# Editing a minibinder against an anaerobic ribonucleoside-triphosphate reductase activating protein

Bacterial target sequence: MTAPETVVRYYNFDIVFAEIPGETTLAINIANCPNRCPGCHSPHLQADAGHVLDAAELRALLERYGRSVTCVCFMGGDAAPHRIARLAEVVRQELPVLHVGWYSGRQELPEGFAPQVFDYIKLGGWVESLGPLTSPTTNQRLYRIGPAGAMEDITEQFRHKP

Starting binder sequence, 82 residues: QSKEEFERLLREFAIAMNREIREAFPDNEYYQRMFRHHLRRQIREMRRRFENDPDYTLEDVRENLEQVREIFRSQIRKYRRR

This is the structural model for those sequences.
């Protein structure tokens, strides 16, 4: 394989409760976001900067935080969707008990993309007039991914009060 | 020593963390329930690991509990600002 690949970089990470309902999530904020959403809440993620996120770097994060979270979510990475999927495979191999998520700004998955490595995928870019995932008017959708790759829309879970 | 000490550490942690949650959100039952859900999941996963992973020692448990405490306190600060 001699085709060029986009290097995945991350700017920072945080451990959060809100991004995937019910999960304690290591949210890794991917740099160099190709989506040009008006009013984007994370404009610094549009820069091609940060730390290289290869398998070794991901394993180091998992070693440090993997026992304190229930989910790892890649926030961005639409410039390299197949590389994000390969990183998700690393999570599943290293800590199979963790769920794996991806926050993408794409409207649809890339052609031929097999989503089964993920437990959750969010699709849809930020559109200010339509609001965040918690808004009833949002264009964004959170999906739970089944064993055969079936995508169940669970966006309504952002609107439940436990 | 090992199982008895493990259960003591978890019990003390759960009591202390539940107190912090109630004190942080005395009038917000929604936030209390959300934080308790996350707490119960954490405790369940630590028990599963302790029972099934021979490399998970009491020292690892203590480090894990301290990290979880820091996560919860960080999230409490975020939600108090909302």
């Amino acid at each position: 394989m001699t085709a060029p690949e986009t290097v995945v970089r991350y700017y920072n990470f945080d451990i959060v409760f809100a991004e995937i309902p019910g999960e304690t999530t290591l949210a890794i904020n991917i740099a160099n976001c190709p989506n040009r959403c008006p009013g984007c809440h994370s404009p610094h993620l549009q820069a091609d900067a940060g730390h290289v996120l290869d398998a070794a770097e991901l394993r180091a994060l998992l070693e440090r935080y993997g026992r304190s979270v229930t989910c790892v979510c890649f926030m961005g990475g639409d410039a390299a969707p197949h590389r994000i999927a390969r990183l998700a495979e690393v999570v599943r191999q290293e800590l199979p008990v963790l769920h794996v998520g991806w926050y993408s700004g794409r409207q649809e998955l890339p052609e031929g993309f097999a989503p089964q490595v993920f437990d959750y995928i969010k699709l849809g870019g930020w559109v200010e007039s339509l609001g965040p995932l918690t808004s009833p008017t949002t264009n964004q959708r959170l999906y739970r991914i089944g064993p055969a790759g079936a995508m169940e829309d669970i966006t309504e879970q952002f609107r439940h009060k436990p | 020593q090992s199982k008895e000490e493990f259960e003591r550490l978890l019990r003390e942690f759960a009591i202390a963390m539940n107190r912090e949650i109630r004190e942080a959100f005395p009038d917000n039952e929604y936030y209390q329930r959300m934080f308790r859900h996350h707490l119960r999941r954490q405790i369940r996963e630590m028990r599963r690991r302790f029972e099934n992973d021979p490399d998970y020692t009491l020292e690892d448990v203590r480090e894990n509990l301290e990290q979880v405490r820091e996560i919860f306190r960080s999230q409490i600060r975020k939600y108090r600002r909302r």

The binder's second and third helices meet a site that includes the target's exposed Phe17, its Gly22–Thr24 loop, its Arg64–Thr70 stretch and its C-terminal tail. All structures and binding effects described here come from computation, and none from experiment. Each step edits the running best, initially the starting design.

## Gln42Phe

Binder Gln42, in helix 2, hydrogen-bonds to the backbone of target Ser68. Phenylalanine here is predicted to diminish binding sharply and is discarded. The ring rests against Ser68 without the hydrogen bond, and binder His37 and His38 lose contact with target Gly22, suggesting that its bulk disturbs the helix's seating.

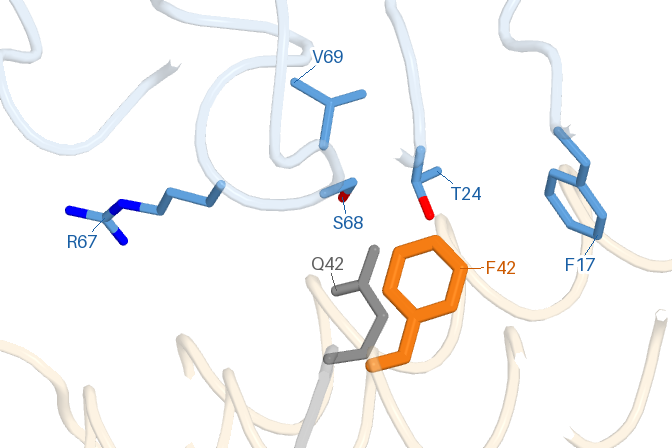
Gln42Phe near target Phe17, Thr24 and Arg67–Val69, with the old side chain gray, the new one orange and target residues blue. Only one of the repeated predictions is pictured each time, with dashes for its possible hydrogen bonds; the discussion ignores those that don't recur across predictions.

## Met34Phe

Met34, in binder helix 2, only grazes target Phe17. Substituting phenylalanine leaves predicted binding essentially unchanged, so methionine stays. The ring reaches target Phe17 and Pro162, but lost contacts at binder His37 and Arg48 may offset this.

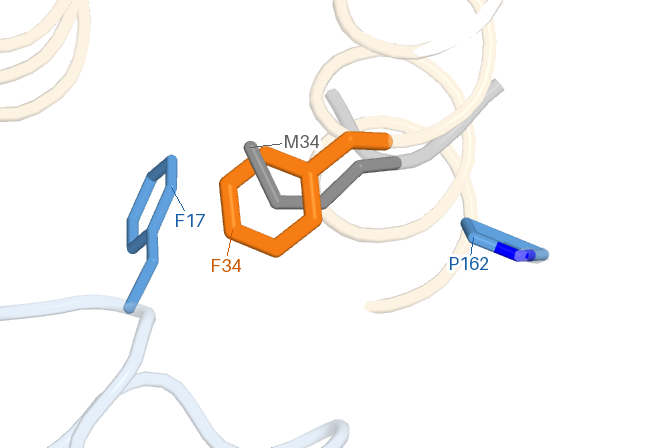
Met34Phe with target Phe17 and Pro162.

## Glu63Pro

In helix 3, binder Glu63 makes no lasting target contact. The predicted effect of proline is neutral, and it is not retained. Proline also stays clear of the target, which probably explains the tolerance for a residue that often strains helices.

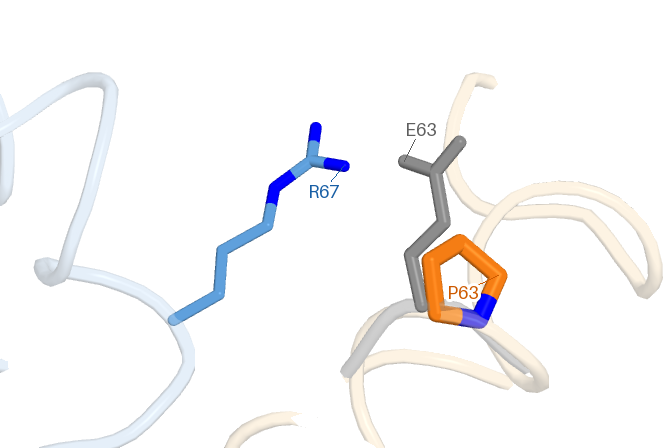
Glu63Pro with target Arg67.

## Asn64Asp

Binder Asn64, in helix 3, lies against target Arg67 and hydrogen-bonds to its backbone and to Ser68. Aspartate is predicted to boost binding, giving a new running best. It trades those hydrogen bonds for a salt bridge with Arg67, while binder Asp60 loses its own. A negative charge on a short side chain plausibly suits this position.

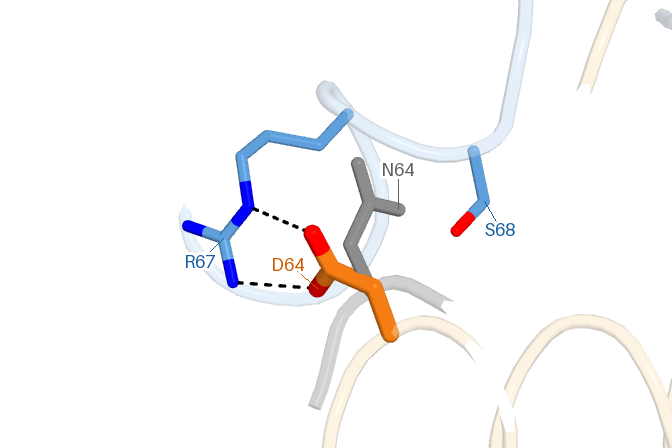
Asn64Asp with target Arg67 and Ser68.

## Gln75Asn

Further along binder helix 3, Gln75 hydrogen-bonds to the backbone of target Ile15 and touches Phe17. Shortening it to asparagine has a strongly negative predicted effect, so glutamine remains. Asparagine bonds to the backbones of both residues and still touches Phe17, leaving the loss unexplained by the contacts.

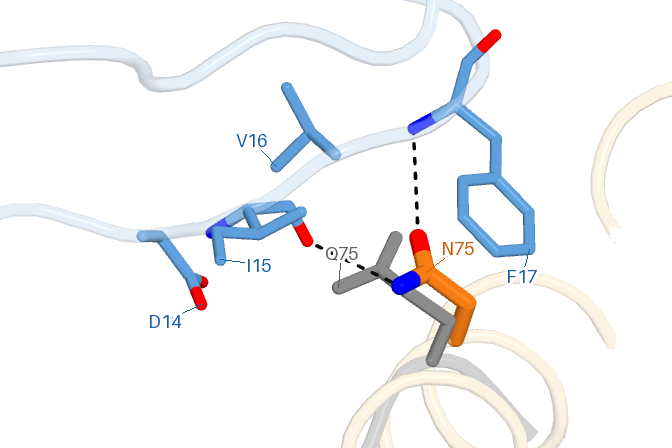
Gln75Asn with target Asp14–Phe17.

## Phe35Tyr

Binder Phe35, in helix 2, sits against target Phe17. Tyrosine is predicted to diminish binding greatly and is rejected. The ring contact survives, while binder Lys78 switches its salt bridge from target Glu19 to Asp14. The hydroxyl may be costly in nonpolar surroundings, though the contacts do not establish this.

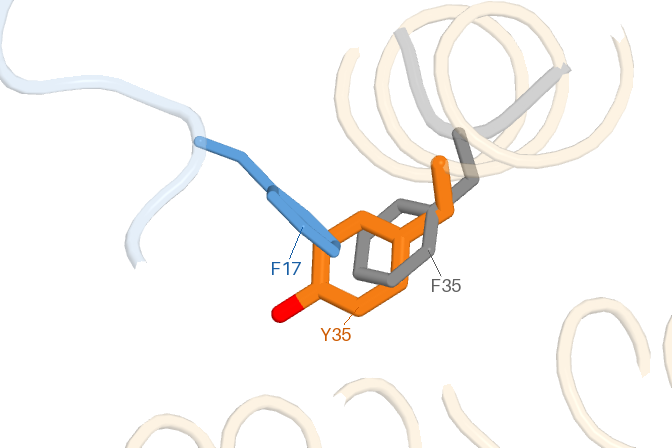
Phe35Tyr with target Phe17.

## Asp64Glu

Binder Asp64, salt-bridged to target Arg67, is lengthened to glutamate. The predicted effect is strongly negative, and aspartate stays. The salt bridge persists, but binder Gln42 loses its hydrogen bond to the target Ser68 backbone. Charge alone appears insufficient, and the extra methylene may shift the neighboring helices.

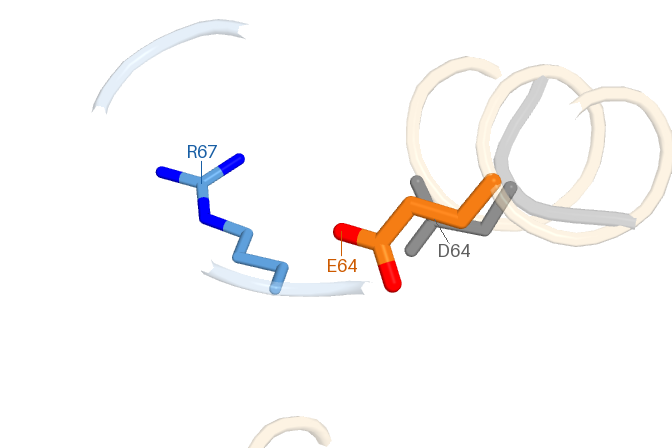
Asp64Glu with target Arg67.

## Tyr30Leu

Tyr30, in binder helix 2, rests on Pro162 at the target's C-terminus. With leucine, predicted binding diminishes sharply, and the edit is dropped. No reliable bound arrangement emerges, so one can only infer that leucine poorly replaces a flat ring against proline.

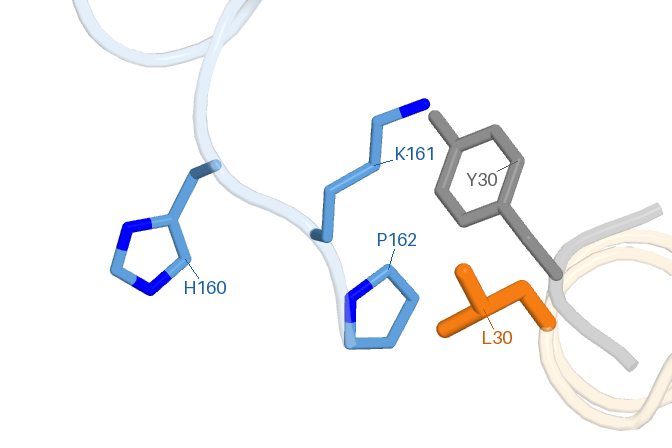
Tyr30Leu with target His160, Lys161 and Pro162.

## His38Ser

From helix 2, binder His38 touches target Phe17, Glu23 and Thr24, hydrogen-bonding to Thr24 and the Phe17 backbone. Serine has a large negative predicted effect and is set aside. The binder's placement becomes uncertain, perhaps because serine is too small to fill the space or span both partners.

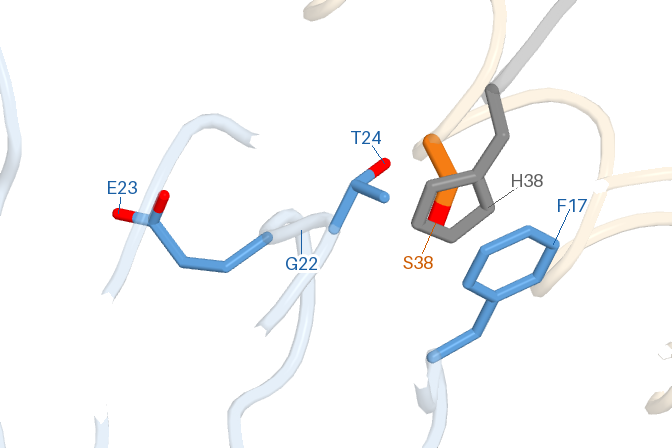
His38Ser with target Phe17, Gly22, Glu23 and Thr24.

## Phe35Glu

Binder Phe35, against target Phe17, now becomes glutamate. This is predicted to diminish binding heavily, so phenylalanine remains. The complex cannot be modelled with confidence. Taken with the tyrosine result, this suggests that polar groups are unwelcome here.

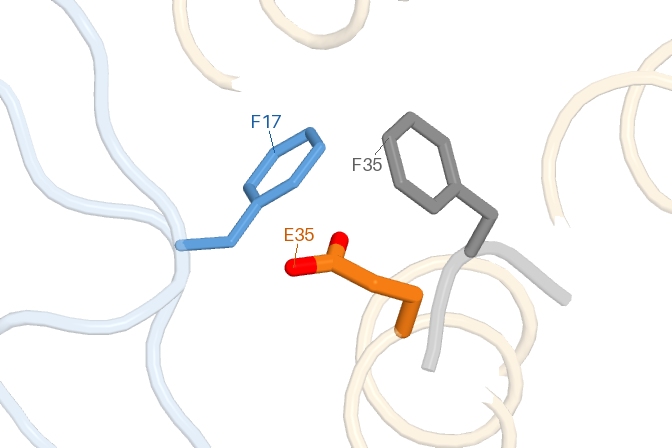
Phe35Glu with target Phe17.

## Gln67Ala

Binder Gln67, in helix 3, contacts target Tyr65 and Ser68 and hydrogen-bonds to Ser68 and the Arg64 backbone. For alanine the predicted effect is strongly negative, and the running best stands. No dependable binding position is found, consistent with a methyl group lacking both the reach and the hydrogen bonds.

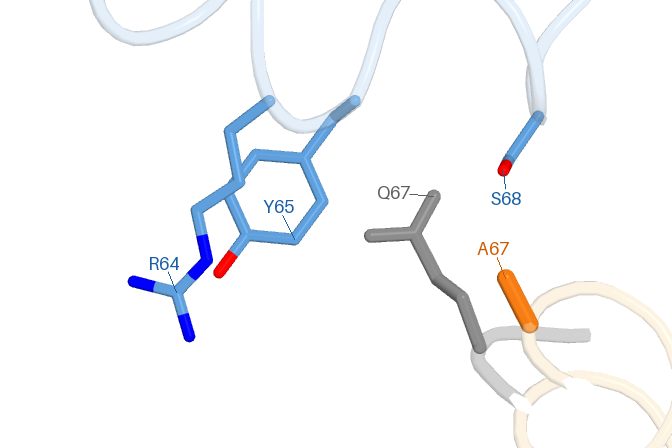
Gln67Ala with target Arg64, Tyr65 and Ser68.

## Glu45Leu

Glu45, in binder helix 2, has no persistent target partner. Leucine is predicted to boost binding and joins Asp64 in the running best. It settles against target Thr70, while binder Val68 and Ile71 gain contact with target Ser68. A nonpolar side chain probably covers this surface better than a carboxylate.

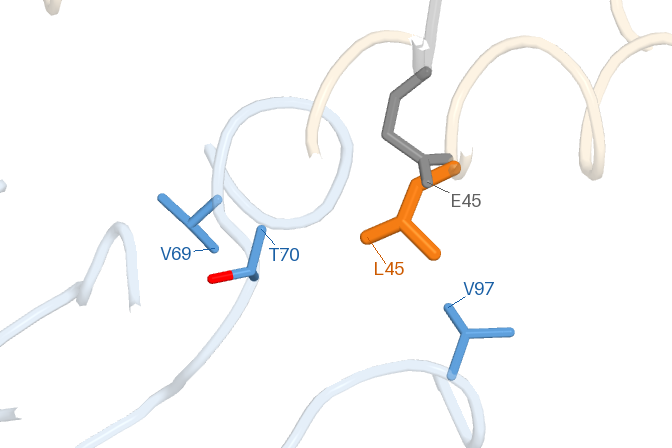
Glu45Leu with target Val69, Thr70 and Val97.

## Gln75Met

Binder Gln75 now touches target Val16 and Phe17 and hydrogen-bonds to the Ile15 and Phe17 backbones. Methionine is predicted to diminish binding markedly and is not kept. It preserves the packing but loses both hydrogen bonds. Since asparagine also fares poorly, the position seems to need both glutamine's length and its amide.

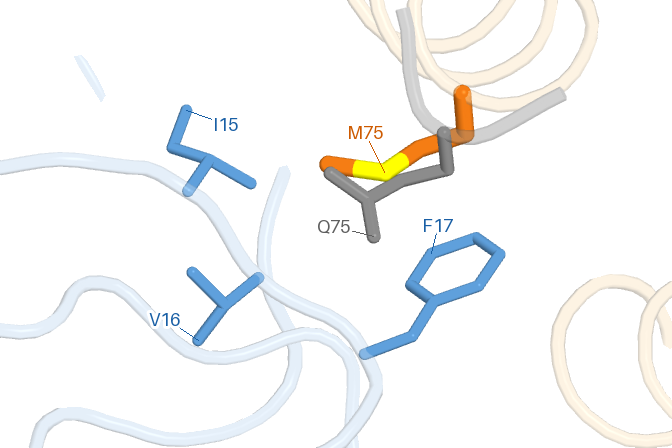
Gln75Met with target Ile15, Val16 and Phe17.

## Arg49Tyr

Binder Arg49, in helix 2, lies against target Arg67. The predicted effect of tyrosine is positive, and the running best takes it on. The ring keeps that contact and adds target Leu95 and Val97, while binder Gln42 moves its hydrogen bonding from the target Ser68 backbone to those of Arg67 and Val69. Covering the hydrophobic pair is a likely source of the gain.

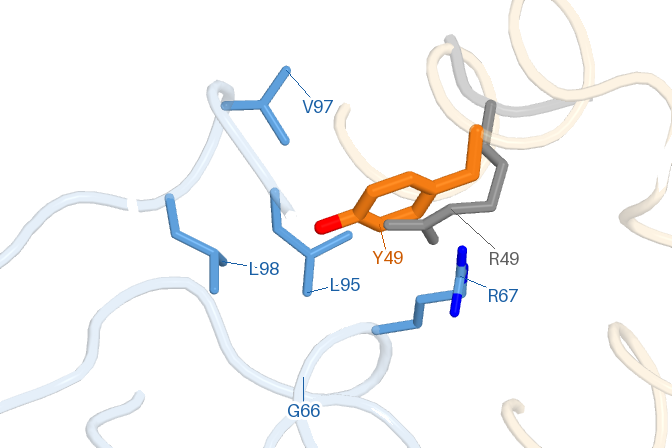
Arg49Tyr with target Gly66, Arg67, Leu95, Val97 and Leu98.

## Leu45Met

Binder Leu45, now touching target Thr70 and Val97, becomes methionine. Predicted binding holds about level, so leucine stays. Methionine additionally reaches target Leu98, but binder His37 loses its hydrogen bond to target Gly22. Either hydrophobic side chain appears adequate.

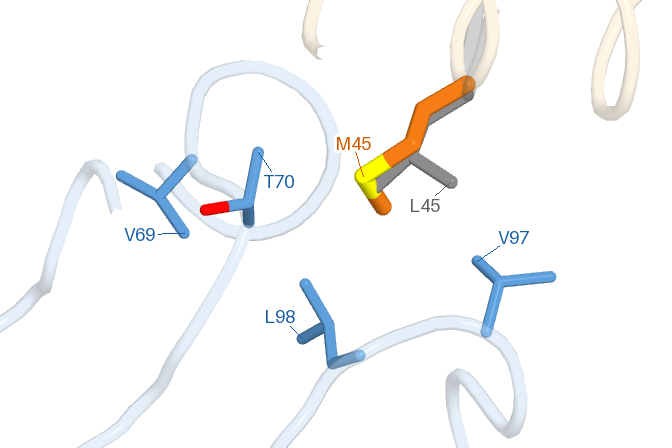
Leu45Met with target Val69, Thr70, Val97 and Leu98.

## The resulting design

The best design carries Glu45Leu, Arg49Tyr and Asn64Asp. It has a confidently modelled interface and is predicted to bind far better than the start.

Its sequence: QSKEEFERLLREFAIAMNREIREAFPDNEYYQRMFRHHLRRQIRLMRRYFENDPDYTLEDVREDLEQVREIFRSQIRKYRRR

In this model, binder Asp53 holds the salt bridge to target Arg67, and Asp64 instead hydrogen-bonds through its backbone to target Ser68. The aspartate's benefit therefore may not rest on one fixed ion pair.

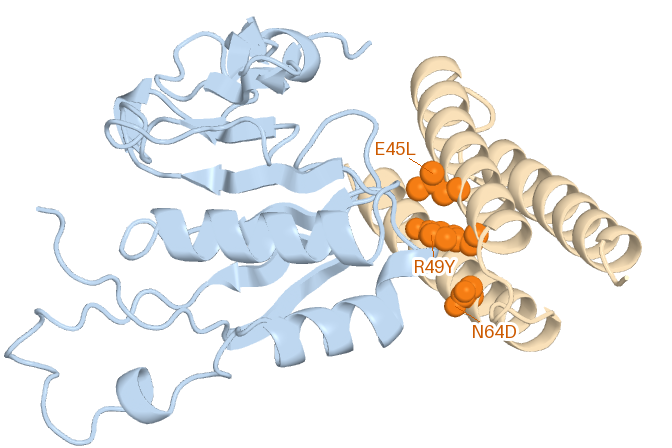
The final complex, with the target pale blue, the binder pale orange and side chains differing from the start as orange spheres.

## What this target wants from a binder

The predictions favor nonpolar cover for the target's exposed hydrophobic surfaces: binder Phe35 against Phe17, leucine or methionine at 45 against Thr70 and Val97, and Tyr49 across Arg67, Leu95 and Val97. They also favor keeping binder Tyr30 against the target's tail.

Between these patches, they favor polar side chains of the right length: binder His38 at the target's Gly22–Thr24 loop, Gln42 and Gln67 at the backbone around Ser68, Gln75 along the Ile15–Phe17 backbone, and aspartate at 64 near Arg67.

They disfavor polar additions at binder position 35, leucine at 30, phenylalanine at 42, truncation at 38 or 67, glutamate at 64, and a shorter or nonpolar residue at 75. Extra contacts alone, as with Phe34 or Met45, bring no clear predicted gain.